Editing a minibinder against a bacterial single-stranded DNA-binding protein

Target, bacterial single-stranded DNA-binding protein: MNINQLVVAGRLTKDAENSQTQKGTSMSKFRLAVNDRRNDDTLFLNVLCFGKMAEALGPHLNKGLLVGVQGKLKIDDYEDKEGVKRTSVCVMADDISLGPKNGDGASKSKSSESSDESVPF

Starting binder: SEDDEDEEELITLKIMKKFLEEMLEEVEAKAADDDDDESTAEEAEELAEIIDDLAEMIEQYEKKRAAKKS

Structure prediction before any mutation:
């Protein structure tokens, strides 16, 4: 049984790098900071998405945005030219969910309150 | 954006390319096991094109870094 799926949420460390292939397939590459609550530590992940998701989301993927990412995990260990051991963590995104701009659960949620009123059938 | 991530950016691109190459191998193996699946063949073609574009980006980035270090 081979399973490779990762679900994380974090904030972009800088604006995403958006590009297109020669056939016009959009690509978006960005880095997430994910807090580890156990250690007060931060994990850094490099995320790549492409296709319709990158085309639709890429312009909105800006520094500080909270996003949820589901995708396939790739971890490589390497040594840089100075002999320092480094670890690169990459995710190929299958799904990306955008969070609120400031990440504090924006209080302006009038459309969400409309959804609340539709709860009773 | 800052210029201080030059080395990490290059390594990140190489790792993403390697990741896509692994995905391509899986998609190609899946196509070989099943009958001709047009969706799988299209996925393999798209992955190969993205891999080629990443290879070009890596090459250009390496040239830019070499020029900076001179």
């Amino acid at each position: 049984m081979n399973i490779n799926q990762l679900v994380v949420a974090g904030r972009l460390t800088k604006d995403a790098e958006n590009s297109q292939t020669q056939k016009g397939t959009s690509m978006s590459k960005f880095r997430l900071a994910v807090n580890d609550r156990r250690n007060d530590d931060t994990l850094f992940l490099n995320v790549l998405c492409f296709g319709k998701m990158a085309e639709a989301l890429g312009p909105h993927l800006n520094k500080g945005l909270l996003v949820g990412v589901q995708g396939k995990l790739k971890i490589d260990d390497y040594e840089d030219k100075e002999g320092v051991k480094r670890t690169s963590v990459c995710v190929m995104a299958d799904d990306i969910s955008l969070g609120p701009k400031n990440g504090d659960g924006a209080s302006k949620s009038k459309s969400s309150e409309s959804s609340d009123e539709s709860v009773p059938f | 954006s800052e210029d201080d991530e030059d080395e990490e950016e290059l390594i990140t691109l190489k790792i993403m390319k390697k990741f896509l190459e692994e995905m391509l191998e899986e998609v190609e193996a899946k196509a070989a096991d099943d009958d001709d699946d047009e969706s799988t063949a299209e996925e393999a073609e798209e992955l190969a094109e993205i891999i080629d574009d990443l290879a070009e980006m890596i090459e250009q980035y390496e040239k830019k870094r070499a020029a900076k270090k001179s």

All structures and binding effects here are computed estimates that experiments would have to confirm.

Q: The first candidate makes the edit D53K in the binder's second helix. The starting design has no reliable placement on the target, so D53 has no known partners. Which is predicted to bind more strongly?

A: The candidate appears far stronger and becomes the working design. K53 hydrogen-bonds to the backbone of target Q20 and lies along target Q20, T21 and M27. Lysine's long carbon chain and hydrogen-donating tip probably supply an anchor that short, acidic aspartate cannot.

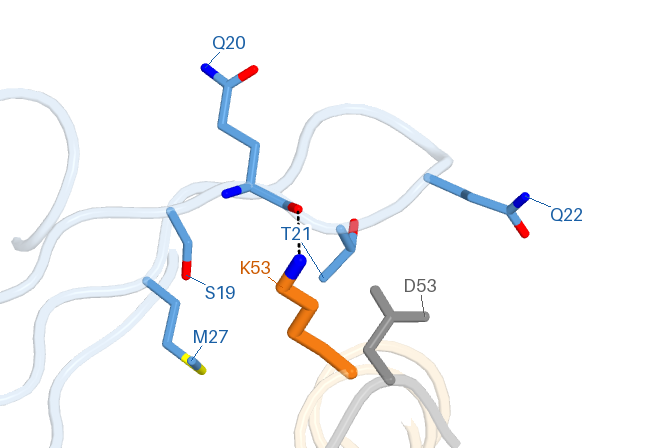
D53K near target Q20, T21 and M27, with the old side chain gray, the new one orange and target residues blue. Only one of the repeated predictions is pictured each time, with dashes for its possible hydrogen bonds; a bond that most other predictions lack is treated as absent in the text.

Q: Binder E56, in the same helix, only grazes target Q22. What does E56Y do to predicted binding?

A: Nothing notable, and the edit is left behind. Y56 finds no lasting partner, so this position probably lies too far out for an aromatic ring to help.

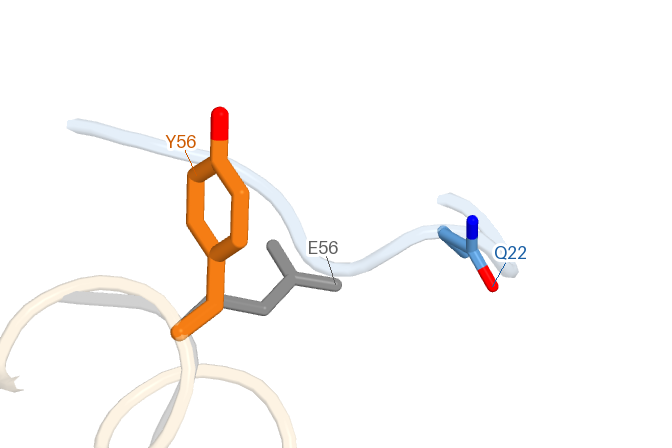
E56Y beside target Q22.

Q: Binder E7 meets target D80 and K81, E45 has no regular partner, E46 rests against target T25 and F50, and I50 against target M27 and F50. Evaluate E7R, E45L, E46Y and I50M together: better binder, worse binder, or equivalent?

A: A worse binder by prediction, so the working design stays. R7 shifts its backbone hydrogen bond from target K81 to E79, Y46 adds one to target G51, and L45 stays free. M50 gives up target M27 for T21 and T25. That loss of nonpolar contact may matter, but no edit is isolated.

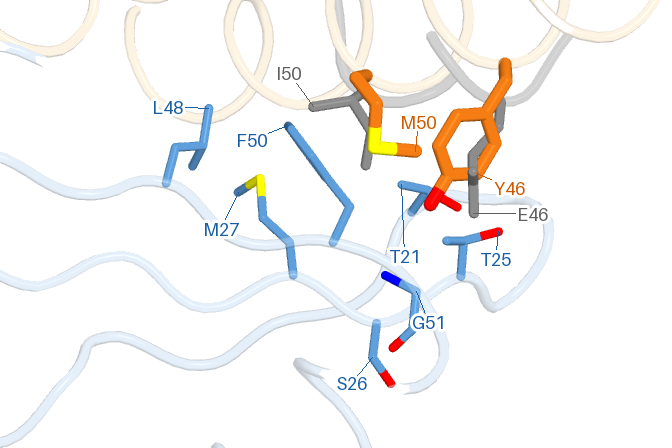
I50M and E46Y near target T21, T25, M27, F50 and G51.

Q: In the binder's first helix, E2 is free, E8 forms a salt bridge with target R31, I15 touches target D76 and C90, and F19 covers target K72, L73, K74 and M92. True or false: E2Q, E8R, I15T and F19L together change binding very little.

A: False; predicted binding improves, and all four edits are kept. T15 stays against its old neighbors and hydrogen-bonds to target D76 and S88, a plausible benefit of placing a hydroxyl beside polar groups. L19 retains most of the ring's contacts, Q2 remains free, and binder T12 gains a hydrogen bond to target N46. R8 sets a positive charge beside target R31, so the group may succeed despite that edit.

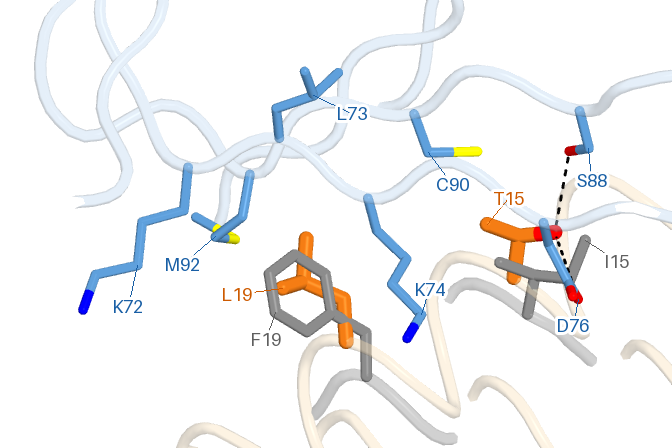
F19L and I15T near target K72, K74, D76, S88, C90 and M92.

Q: Binder E7 still meets target D80 and K81, L20 touches target L48 and M92, M23 touches target K72 and M92, and R65 is free. Rank a candidate with E7G, L20Q, M23Q and R65E against the working design.

A: The working design is predicted to bind more strongly and stays. G7 loses its contacts and E65 just brushes target K81. Both glutamines keep the old partners, but an amide probably suits the greasy target L48 and M92 less well than L20 does. Glycine may also loosen the helix.

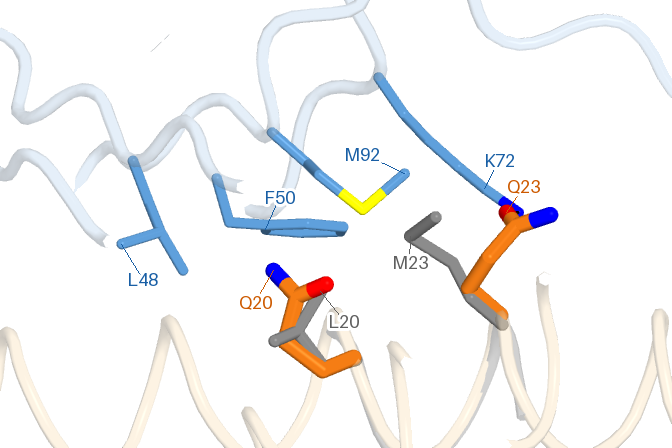
L20Q and M23Q near target L48, F50, K72 and M92.

Q: Binder L19 sits against target K72, K74 and M92. What does L19M alone do to binding?

A: Predicted binding holds steady, and L19 is retained. M19 keeps target K74 and M92 but leaves K72, while binder M57 picks up target M27. The site seems to accept either medium-sized hydrophobic residue.

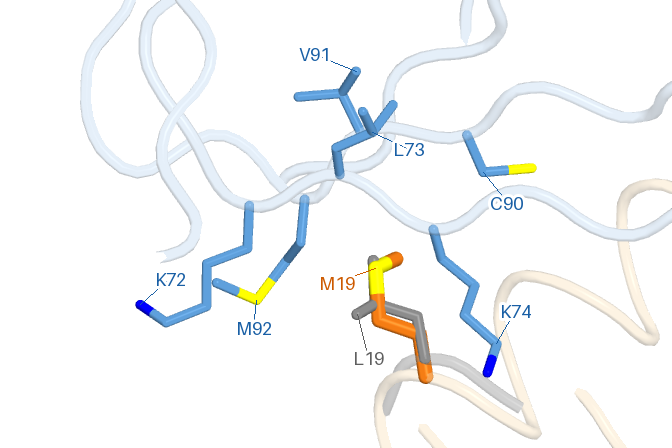
L19M near target K72, K74 and M92.

Q: Binder I11 touches target Y78, M23 touches target K72 and M92, T40 is free, and I50 touches target M27 and F50. Is a candidate with I11V, M23N, T40L and I50V better, worse or equivalent?

A: It is modelled as a better binder and becomes the working design. Both valines keep their predecessors' partners, N23 touches target M92, and L40 is free. Binder L19 now also reaches target L73 and V91. Smaller side chains may let the helices settle closer, though the credit belongs to the group.

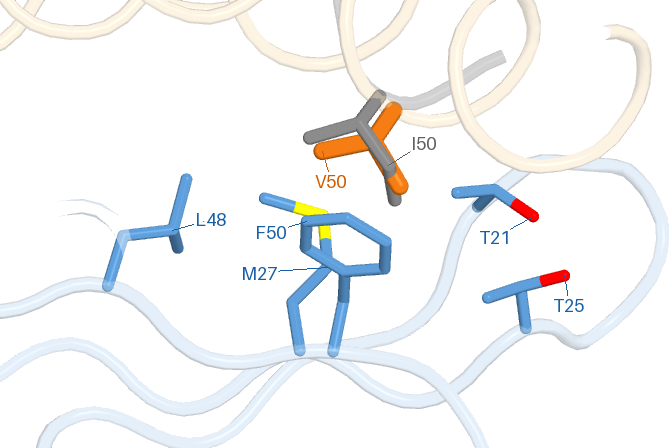
I50V near target M27, L48 and F50.

Q: Binder N23 touches target M92, E46 touches target T25 and F50, E49 hydrogen-bonds to target T21 and T25, and K53 lies along target T21 and M27. True or false: N23D, E46Y, E49N and K53F leave binding much the same.

A: False; predicted binding deteriorates sharply, and the edits are discarded. The candidate cannot be placed reliably, so there are no new contacts to read. Removing the lysine that first settled the complex is a plausible cause, as is shortening binder E49.

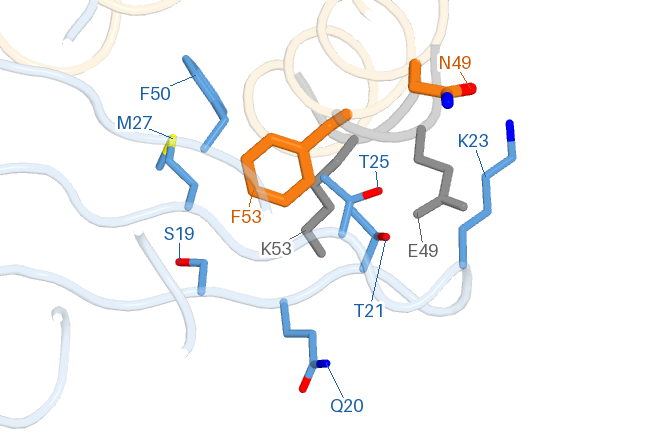
K53F and E49N near target Q20, T21, K23, T25 and M27.

Q: Binder M16 nestles among target K29, N46, V47, L48 and C90, and L19 spans target K72 to K74, V91 and M92. Binder E22 pairs with target K74, and L54 touches target M27. Which binds more strongly, the working design or a candidate with M16F, L19F, E22D and L54M?

A: The working design is predicted stronger and is kept. F16 gains target V91 as F19 loses it, D22 keeps the salt bridge but less side-chain contact, and M54 adds target L48. The contacts offer no clear explanation, though two rigid rings may crowd the interface.

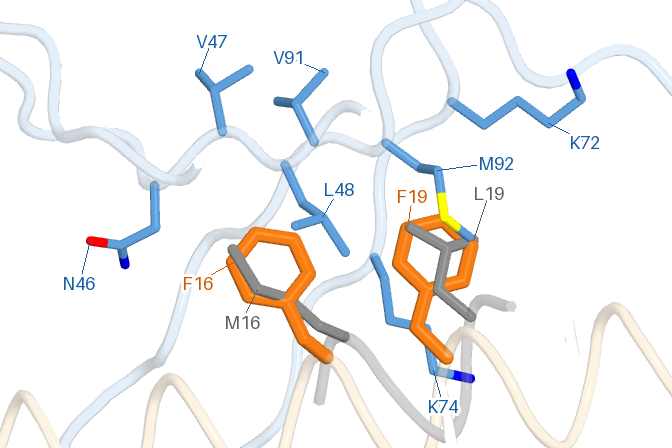
M16F and L19F near target N46, L48, K74, V91 and M92.

Q: Binder V11 touches target Y78, T12 hydrogen-bonds to target N46, L13 leans on target K29, and L19 lies by target K74, V91 and M92. What do V11L, T12Y, L13D and L19W do to binding?

A: They greatly weaken predicted binding and are dropped. Yet L11 adds target R86, Y12 hydrogen-bonds to the backbone of target V47 and L48, D13 pairs with target K29, and W19 adds target C90. Meanwhile binder E7 loses target D80 and K81, and binder M16 loses target K29. The bulky rings may displace the helix, so added contacts need not mean a better fit.

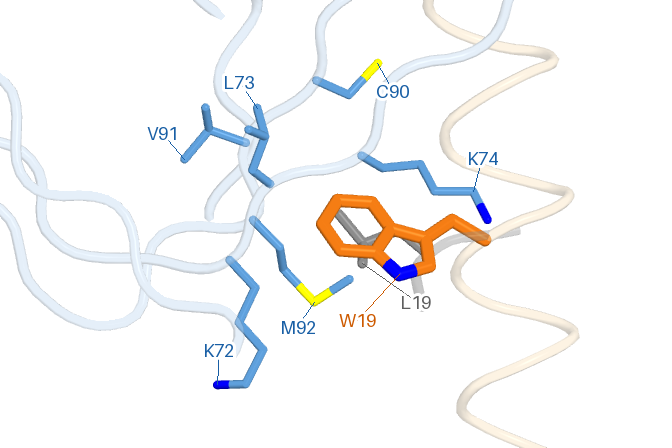
L19W near target K72, K74, C90, V91 and M92.

Q: Binder E7 meets target D80 and K81, M16 sits by target L48 and C90, L19 by target V91 and M92, and R65 is near the like-charged target K81. Evaluate E7L, M16L, L19M and R65K: better, worse or equivalent?

A: A far worse binder in the prediction, with no dependable bound position, so nothing is carried forward. L19M was harmless earlier, which turns suspicion toward the other edits.

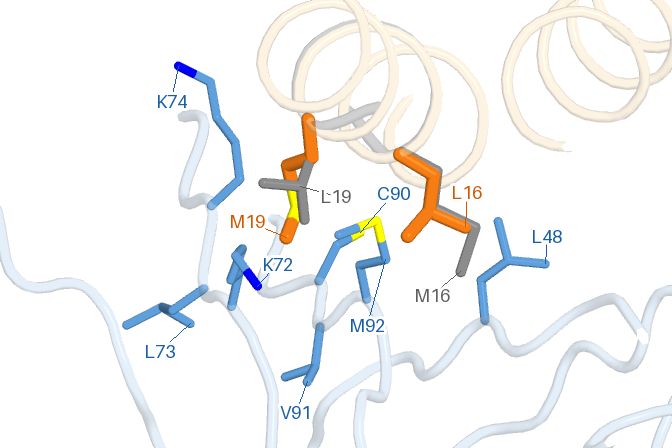
M16L and L19M, overlaid on the working design's pose, near target L48, K74, C90 and M92.

Q: Binder M16 contacts target K29, N46, V47, L48 and C90. True or false: M16L by itself changes binding very little.

A: False; predicted binding falls steeply, and M16 stays. Again no settled complex emerges, so this edit alone could account for the previous result. Leucine is similarly hydrophobic but branched and shorter in reach, suggesting that this site depends on shape. The longer phenylalanine did preserve the contacts, albeit in a candidate predicted to be weaker.

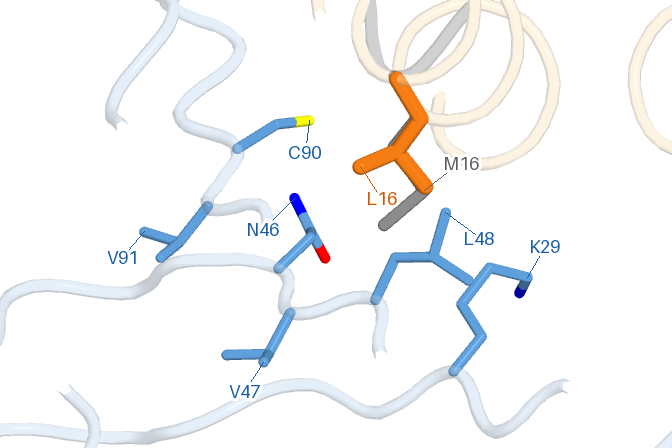
M16L, overlaid on the working design's pose, near target K29, N46, V47, L48 and C90.

Q: Binder L19 touches target K72 to K74, V91 and M92, while A41 and Q60 have no lasting partners. Rank L19M, A41R and Q60Y together against the working design.

A: The candidate appears stronger and becomes the working design. M19 exchanges target K72 and L73 for C90, R41 and Y60 stay clear of the target, and binder E7 loses its contacts. Since L19M alone was neutral in an earlier design, these contacts do not explain the gain.

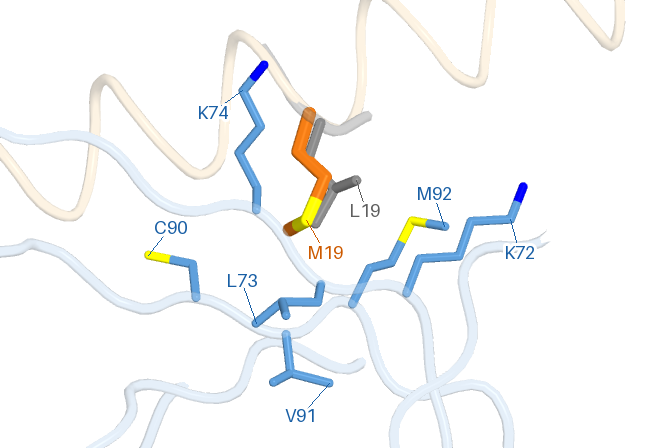
L19M near target K72, L73, K74, C90, V91 and M92.

Q: Binder D4, E22 and E26 form salt bridges with target K81, K74 and K72, respectively, and E49 hydrogen-bonds to target T21 and T25. What do D4E, E22R, E26I and E49L do to binding?

A: They weaken predicted binding drastically and are rejected. The model no longer finds a convincing complex. Likely contributors are a positive charge facing target K74, the lost partner for target K72, and a leucine unable to hydrogen-bond to the threonines.

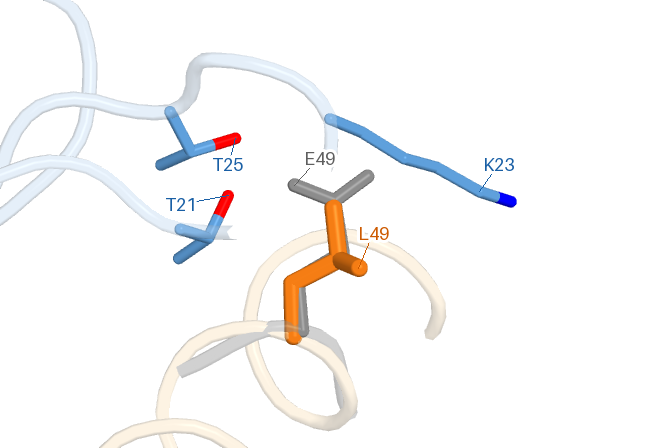
E49L, overlaid on the working design's pose, near target T21, K23 and T25.

Q: Binder T12 touches target N46, T15 hydrogen-bonds to target D76 and S88, and V50 rests against target M27 and F50. Is a candidate with T12H, T15K and V50W better, worse or equivalent?

A: Much worse by prediction, and the working design stands. The binder's placement becomes uncertain. Each edit enlarges a small interface residue, so crowding is a reasonable guess, along with loss of the T15 hydroxyl.

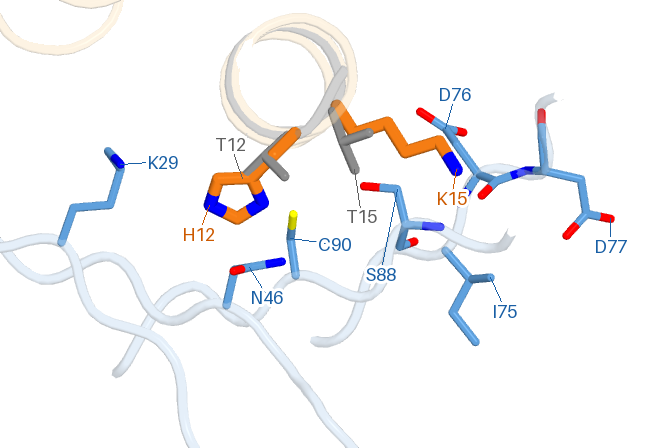
T15K and T12H, overlaid on the working design's pose, near target N46, D76, S88 and C90.

Q: Binder D4 and E9 form salt bridges with target K81 and K29, respectively, V11 touches target Y78, and N23 hydrogen-bonds to target K72 beside M92. True or false: D4Q, E9L, V11A and N23L change binding very little.

A: False; predicted binding deteriorates severely, and the edits are set aside. No trustworthy bound arrangement remains. The group removes charged and polar partners of target lysines and trims the residue facing target Y78, any of which could contribute.

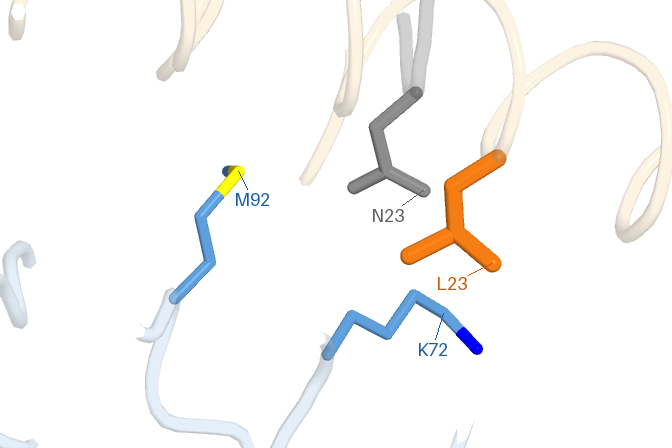
N23L near target K72 and M92.

The best design overall carries E2Q, E8R, I11V, I15T, F19M, M23N, T40L, A41R, I50V, D53K and Q60Y. It has a confidently modelled interface and is predicted to bind far more strongly than the start.

Final binder: SQDDEDERELVTLKTMKKMLEENLEEVEAKAADDDDDESLREEAEELAEVIDKLAEMIEYYEKKRAAKKS

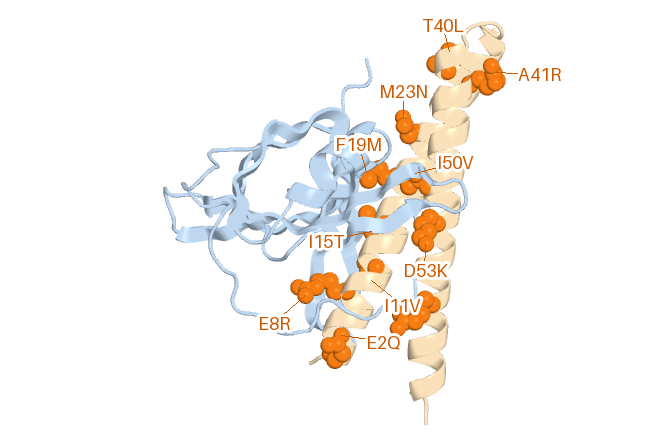
The final complex, with the target pale blue, the binder pale orange and side chains that differ from the start as orange spheres.

For this target, the predictions favor a hydrophobic center with polar edges. On the binder's first helix, they favor methionine at 16, leucine or methionine at 19 and leucine at 20, covering target L48, C90, V91 and M92. Compact V11, T12 and T15 face target Y78, N46 and the D76 and S88 pair. Acidic residues at binder 4, 9, 22 and 26 meet target K81, K29, K74 and K72, and binder N23 also hydrogen-bonds to that last lysine.

On the second helix, they favor lysine at 53 by target Q20, glutamate at 49 by target T21 and T25, and modest hydrophobic residues at 47, 50 and 54 over target F50 and M27.

The predictions argue against leucine at binder 16, large rings at 12, 19 or 50, and stripping away the acidic partners of the target's lysines. Of these preferences, those for K53 and M16 are best supported, because each is tested by a single edit; most others rest on grouped edits and modelled contacts.